The carrier domain of ffsA, a polyketide synthase-nonribosomal peptide synthetase from Aspergillus flavipes, posed a problem of mixed chemistry. Its largely helical site placed leucine, valine and phenylalanine side chains among serines and acidic residues, so a binder had to cover nonpolar surface without leaving buried polar groups unpartnered.

The target sequence was: RDSTEKLKDIWTQVLGQGMTSLHHIDAQSDFFHVGGSSLALVEVQAKIKTIFQVEVSLVQLFENPTLGAMARMVDPTA

The starting binder, a 120-residue nanobody, was: DVQLVESGGGLVQAGGSLRLSCAASGFIASDDLLYWGRQAPGKGREWVSFILLAIGLIAYASSVKGRFTISRDNAKNTLYLQMNNLKPEDTALYYCAKLSVRYGRRSSSWGQGTQVTVSS

Predicted starting complex, target first:
């Protein structure tokens, strides 16, 4: 599975099925605009470390909160 | 919004110490992210250390762990960076930032920065 699909799963796990109002998350989707918070982003960071084995800082995630930007952080070929 | 003013930079020999201050004017919410970043000549910006106030989460970039300490004085609304065992590669413009989310919208506030120069 590609990194973008794994990240979508992470966002869904963190934000819950309450994101059903958004139905389709794509590379331009902004984590905060779809309902994320600074605390939720901490959970995203932790899951990224577990799933991708990559350390990404909370500052990087906060400043670049789109799905596409996160995919590039965890997959340098992206 | 908030204004941030850094101070405490200067010229120091390698192995030396400096303490940077970032005085904030205005409200800082518990879910704001406060951090120190730096930018060396000809390089991109890199984060150095941050605090997430709501849970007291503190982190450091690997290049500064064990040498730099971030702290905050809530009463003075001031963020600090204690820098020990400075190296020439720590030479940069150091700035503080506040990153906030309100109603799904990000906002950021940045100081002008304070120059730190470490001579060998």
């Amino acid at each position: 599975r590609d990194s973008t699909e794994k990240l979508k799963d992470i966002w869904t796990q963190v934000l819950g099925q309450g994101m059903t109002s958004l139905h389709h998350i794509d590379a331009q989707s902004d984590f905060f605009h779809v309902g994320g918070s600074s605390l939720a982003l901490v959970e995203v960071q932790a899951k990224i470390k577990t799933i991708f084995q990559v350390e990404v800082s909370l500052v990087q995630l906060f400043e670049n909160p789109t799905l596409g930007a996160m995919a590039r952080m965890v997959d340098p070929t992206a | 919004d908030v204004q941030l003013v850094e101070s405490g930079g200067g010229l120091v020999q390698a192995g030396g110490s400096l303490r940077l201050s970032c005085a904030a004017s205005g409200f800082i919410a518990s879910d704001d992210l406060l951090y120190w970043g730096r930018q060396a000549p000809g390089k991109g910006r890199e984060w150095v250390s941050f605090i997430l106030l709501a849970i007291g989460l503190i982190a450091y970039a690997s290049s500064v762990k064990g040498r730099f300490t971030i702290s905050r004085d809530n009463a003075k609304n001031t963020l600090y960076l204690q820098m020990n065992n400075l190296k020439p590669e720590d030479t940069a413009l150091y700035y503080c930032a506040k990153l906030s989310v309100r109603y799904g919208r990000r906002s950021s506030s940045w100081g002008q920065g304070t120059q730190v120069t470490v001579s060998s």

Numbering ran sequentially along each chain, without an antibody scheme. All structures and binding outcomes were computed from a model of the interface, and none was measured.

The first candidate put phenylalanine in place of Leu99 and leucine in place of Ser100, both in the binder's CDR3, and predicted affinity decreased sharply. Leu99 had rested against the target's Phe62 and Glu63, while Ser100 only grazed Phe62. The variant could not be placed reliably, and neither replacement could be blamed alone.

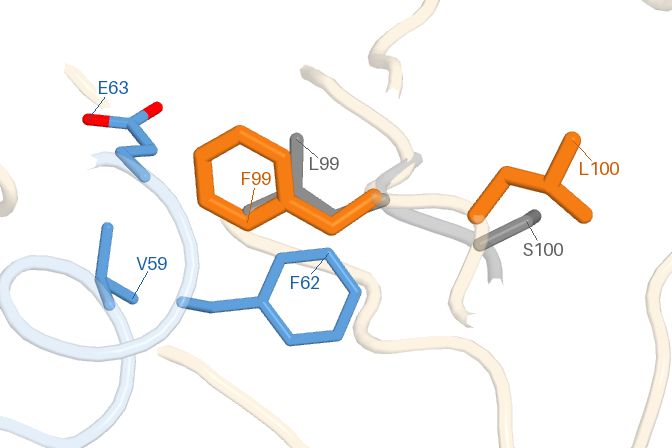
Phenylalanine in place of Leu99 and leucine in place of Ser100 are laid onto the earlier pose, with old side chains gray, new ones orange and target Val59, Phe62 and Glu63 blue. Here and below, any dashes link polar atoms that lie close in one sampled model; only those that persist from model to model count as bonds in the text.

Lysine in place of Phe50, in CDR2, left predicted affinity about the same. The ring had lain against the target's Leu58 and Val59, whereas the lysine met Phe62 and hydrogen-bonded to its backbone. Because the binder adopted a different pose, this did not show that the original nonpolar patch would accept a charge.

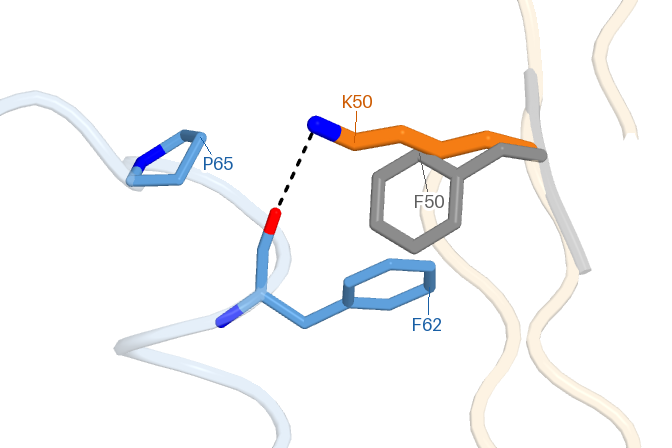
Lysine in place of Phe50 is shown near target Phe62 and Pro65, with the old binder laid onto the new pose.

Methionine in place of Ala54, also in CDR2, made little difference to predicted binding. The longer side chain settled against the target's Leu39, which alanine had scarcely reached, but the added contact brought no evident benefit and the replacement was not kept.

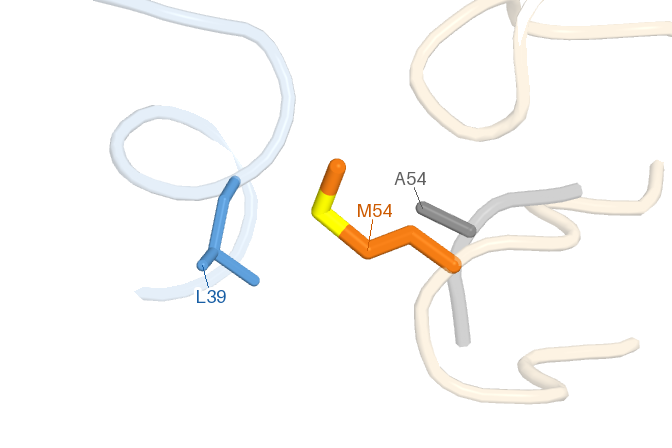
Methionine in place of Ala54 is shown beside target Leu39.

With arginine in place of Tyr35 in CDR1 and phenylalanine in place of Ile55 in CDR2, the nanobody was predicted to bind much more weakly. Tyr35 had covered the target's Val59 and hydrogen-bonded to Glu63, and Ile55 had met Val42. No dependable pose emerged. A charge beside one valine or a bulky ring beside the other might have been responsible.

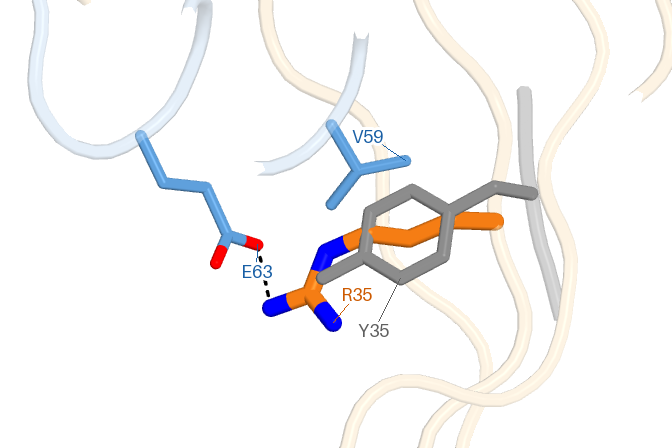
Arginine in place of Tyr35 is shown with target Val59 and Glu63.

Tyrosine in place of Val101, in CDR3, decreased predicted affinity. The valine had nestled against the target's Phe32 and Phe62, and without it the binder's placement became uncertain. Those rings may have left too little room for a large aromatic side chain.

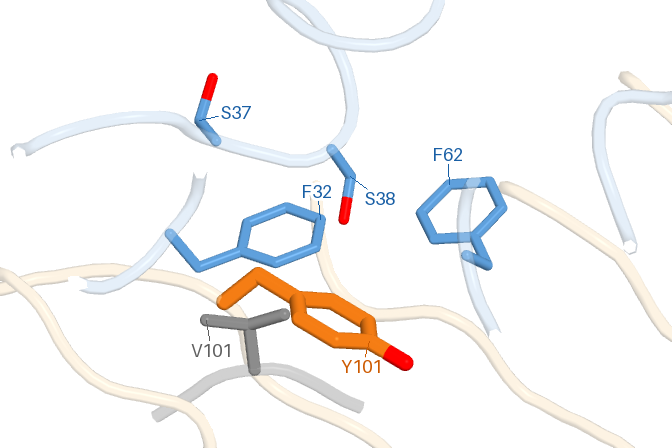
Tyrosine in place of Val101 appears among target Phe32, Ser37, Ser38 and Phe62.

Methionine in place of Val101 was also predicted to weaken binding, again without a trustworthy pose. Since methionine is nonpolar and flexible, hydrophobicity alone seemed insufficient beside the target's two phenylalanines, and valine's compact shape probably mattered.

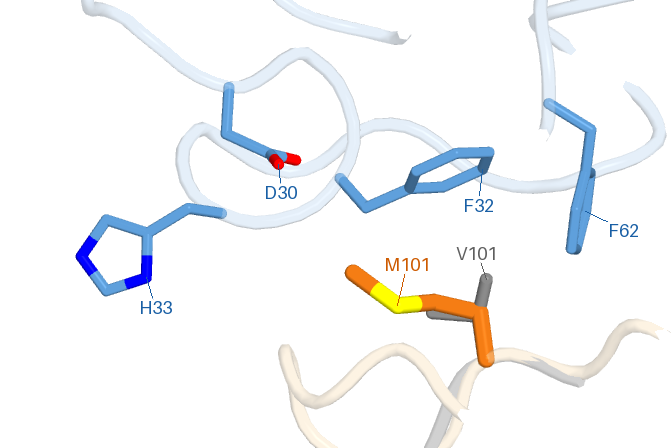
Methionine in place of Val101 appears among target Asp30, Phe32, His33 and Phe62.

A candidate with lysine in place of Ser100 was predicted to bind more weakly. Both side chains only brushed the target's Phe62, but the binder's neighbouring Leu99 lost its contact with target Glu63, suggesting an indirect disturbance of CDR3. The starting nanobody remained the best design so far.

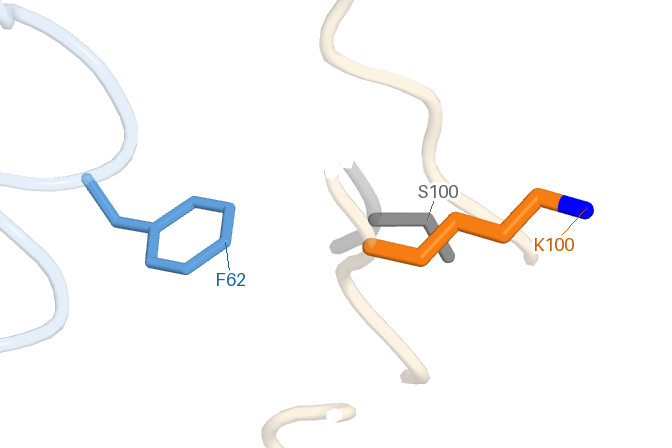
Lysine in place of Ser100 is shown near target Phe62.

Tyrosine in place of Leu33, in CDR1, increased predicted affinity and gave the best design so far. Leucine had touched the target's Leu58, Val59 and Phe62. Tyrosine retained Leu58 and Phe62, reached Ser38 and Val42, and hydrogen-bonded to the Ser38 backbone. A ring tipped with a hydroxyl plausibly suited this boundary between nonpolar and polar surface. Elsewhere, the binder's Arg106 gained a hydrogen bond to the backbone of target Phe62. These gains apparently outweighed the loss of hydrogen bonds from binder Tyr35 and Trp47 to target Glu63 and Ser57, respectively, and of Phe50's contact with target Val59.

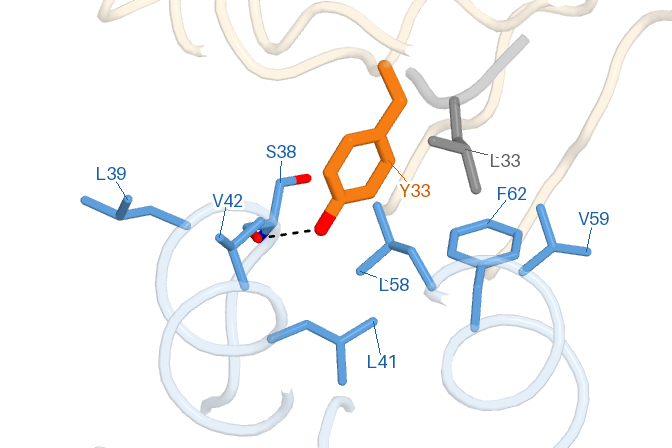
Tyrosine in place of Leu33 is shown with target residues including Ser38, Val42, Leu58, Val59 and Phe62.

On this Tyr33 background, leucine in place of Val101 caused a large decrease in predicted affinity. Valine's fit against the target's Phe32 and Phe62 gave way to an unresolved pose. Even one extra carbon and a shifted branch point were poorly tolerated, consistent with a need for a short, beta-branched residue.

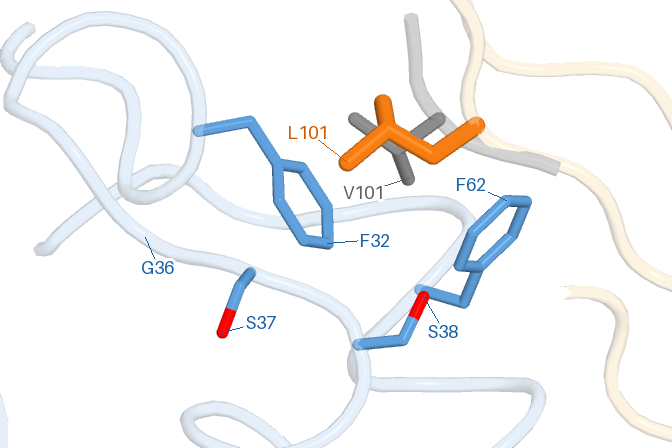
Leucine in place of Val101 is shown with target residues including Phe32, Ser38 and Phe62.

Combining methionine in place of Leu99 with tryptophan in place of Ser100 left predicted binding essentially unchanged. Methionine kept the contact with target Phe62 and added Val59, while tryptophan, despite its size, merely skimmed Phe62 as serine had. Position 100 probably pointed mostly away from the target. Neither replacement was carried forward.

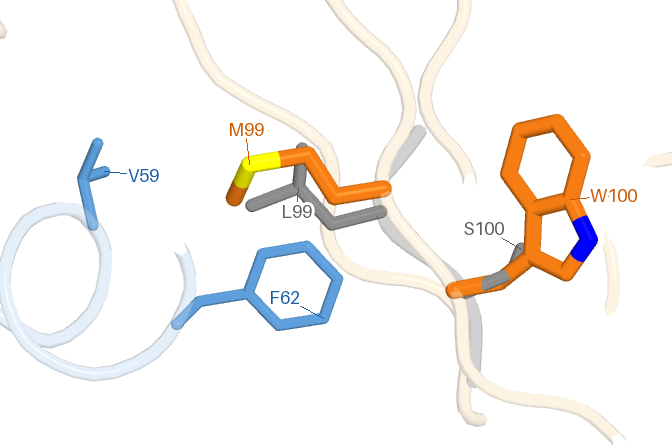
Methionine in place of Leu99 and tryptophan in place of Ser100 appear beside target Val59 and Phe62.

The candidate with leucine in place of Tyr35 and phenylalanine in place of Ser100 was predicted to bind more tightly, and both replacements were kept. Leu35 made less contact with the target's Val59 than tyrosine had, and Phe100 remained at the fringe of Phe62. The binder's Phe50 regained target Val59, while its Leu57 left target Val42. These contacts did not readily explain the gain, and neither replacement could be credited separately.

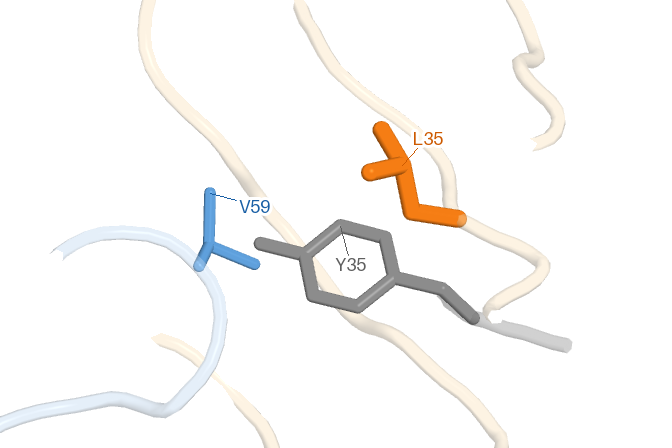
Leucine in place of Tyr35 is shown beside target Val59.

Isoleucine in place of Gly104, together with tyrosine in place of Arg106, both in CDR3, greatly decreased predicted affinity. Gly104 had shared a backbone-to-backbone hydrogen bond with the target's His33. Arg106 had lain along target Phe32, Phe62 and Pro65 while hydrogen-bonding to the backbones of Phe62 and Glu63. The variant had no reliable pose, perhaps because the loop needed glycine's conformational freedom, arginine's multiple hydrogen-bond donors, or both.

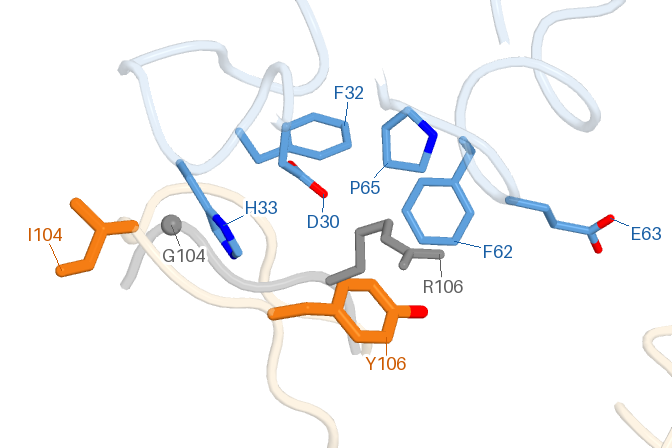
Isoleucine in place of Gly104 and tyrosine in place of Arg106 appear with target Asp30, Phe32, His33, Phe62, Glu63 and Pro65.

Restoring leucine in place of Tyr33 weakened predicted binding relative to the best design so far. Tyrosine's hydrogen bond to the target's Ser38 backbone and its packing against Ser38 and Phe62 were exchanged for a glancing contact with Leu58. A new contact between binder Ala54 and target Leu39 did not compensate, so tyrosine was favored in a second background.

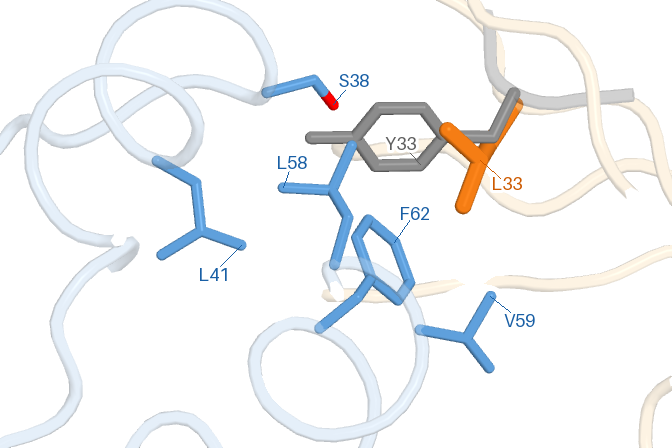
Leucine in place of Tyr33 is shown with target Ser38, Leu41, Leu58, Val59 and Phe62.

With glycine in place of Leu35, predicted affinity decreased. Leucine had only brushed the target's Val59, and glycine made no lasting contact. The binder's Leu52 gained target Ser38 and its Leu57 gained Val42 and Leu58, but Tyr33 lost its hydrogen bond to Ser38. A side chain at position 35 may therefore have helped hold CDR1 in position.

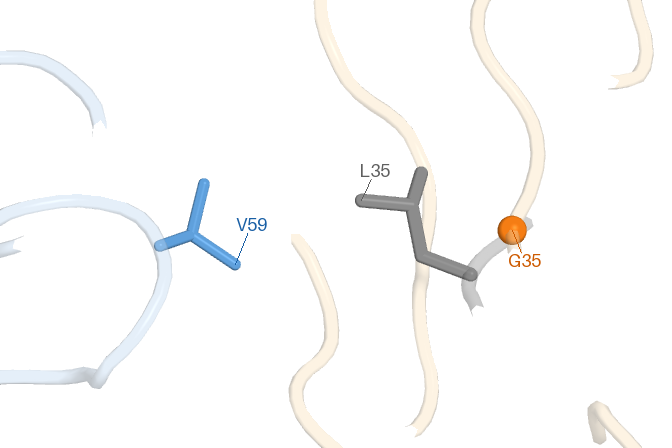
Glycine in place of Leu35 is shown near target Val59.

A candidate carrying phenylalanine in place of Val101 and glutamate in place of Arg106 was predicted to bind far more weakly. Both original residues had pressed against the target's Phe32 and Phe62, and no credible pose remained. The ring may have crowded this spot, while glutamate could not donate arginine's hydrogen bonds and might have been repelled by target Asp30 and Glu63. The two effects could not be separated.

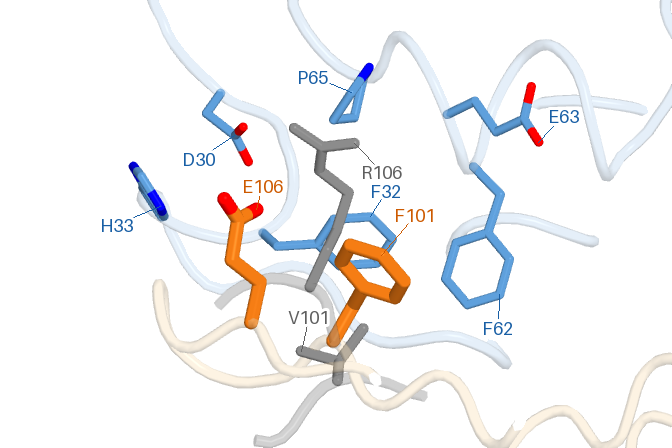
Phenylalanine in place of Val101 and glutamate in place of Arg106 appear with target Asp30, Phe32, His33, Phe62, Glu63 and Pro65.

Phenylalanine in place of Leu52, in CDR2, increased predicted affinity and was carried forward. Leucine had hardly reached the target's Leu39 and Val42, whereas the ring lay against both and against Ser38. The binder's Leu57 also recovered its contact with Val42. The broader side chain probably filled a gap over this largely nonpolar helical surface.

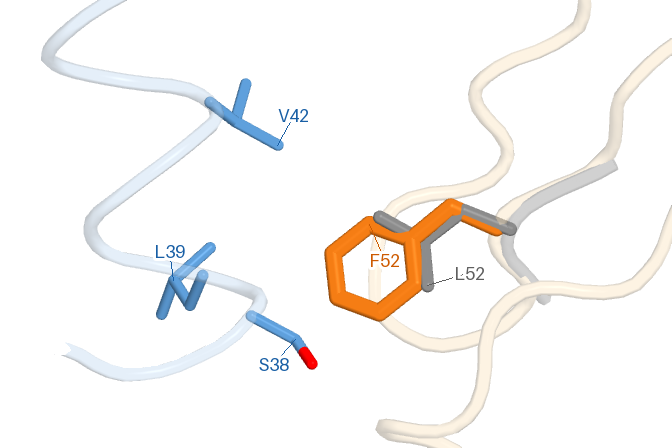
Phenylalanine in place of Leu52 is shown with target Ser38, Leu39 and Val42.

Phenylalanine in place of Leu99, this time alone, was predicted to weaken binding. The ring kept leucine's contact with the target's Phe62 and added Glu63, but the binder's Phe50 lost target Val59. Extra bulk may have traded useful nonpolar packing for a less suitable contact with an acidic residue.

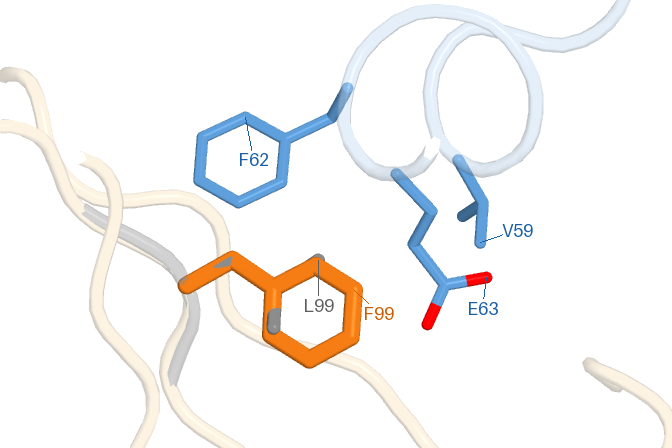
Phenylalanine in place of Leu99 is shown with target Val59, Phe62 and Glu63.

The best design overall carried tyrosine in place of Leu33, leucine in place of Tyr35, and phenylalanine in place of both Leu52 and Ser100. It was predicted to bind far more tightly than the starting nanobody, through a confidently modelled interface.

Its sequence was: DVQLVESGGGLVQAGGSLRLSCAASGFIASDDYLLWGRQAPGKGREWVSFIFLAIGLIAYASSVKGRFTISRDNAKNTLYLQMNNLKPEDTALYYCAKLFVRYGRRSSSWGQGTQVTVSS

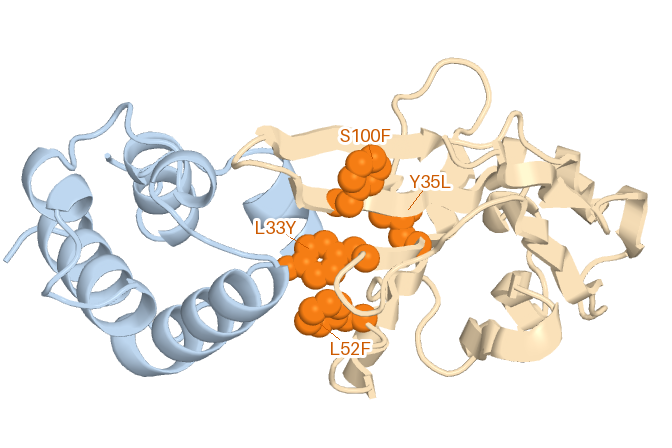
The whole final complex is shown with the target pale blue, the binder pale orange and the side chains that differ from the start as orange spheres.

Taken together, the predictions favored a binder that covered the target's nonpolar side chains while hydrogen-bonding to its backbone. Around target Ser38, Leu39 and Val42, they preferred aromatic residues: tyrosine at binder position 33, which joined binder Asp31 in hydrogen-bonding to Ser38, and phenylalanine at 52, accompanied by nonpolar Ile55 and Leu57. The binder's framework Trp47 and CDR2 Phe50 covered the target from Ser57 to Val59. Around target Phe32 and Phe62, the favored arrangement was an aliphatic residue at 99, compact valine at 101, and arginine at 106 supplying both packing and hydrogen bonds, although Arg106, like Gly104, was never replaced alone.

The predictions disfavored larger side chains at 101, phenylalanine at 99, lysine at 100 and glycine at 35, while Leu35 and Phe100 improved on the original residues only as a pair. Added contact was not sufficient by itself, and extra bulk was most clearly rewarded where it extended the binder onto the target helix bearing Ser38.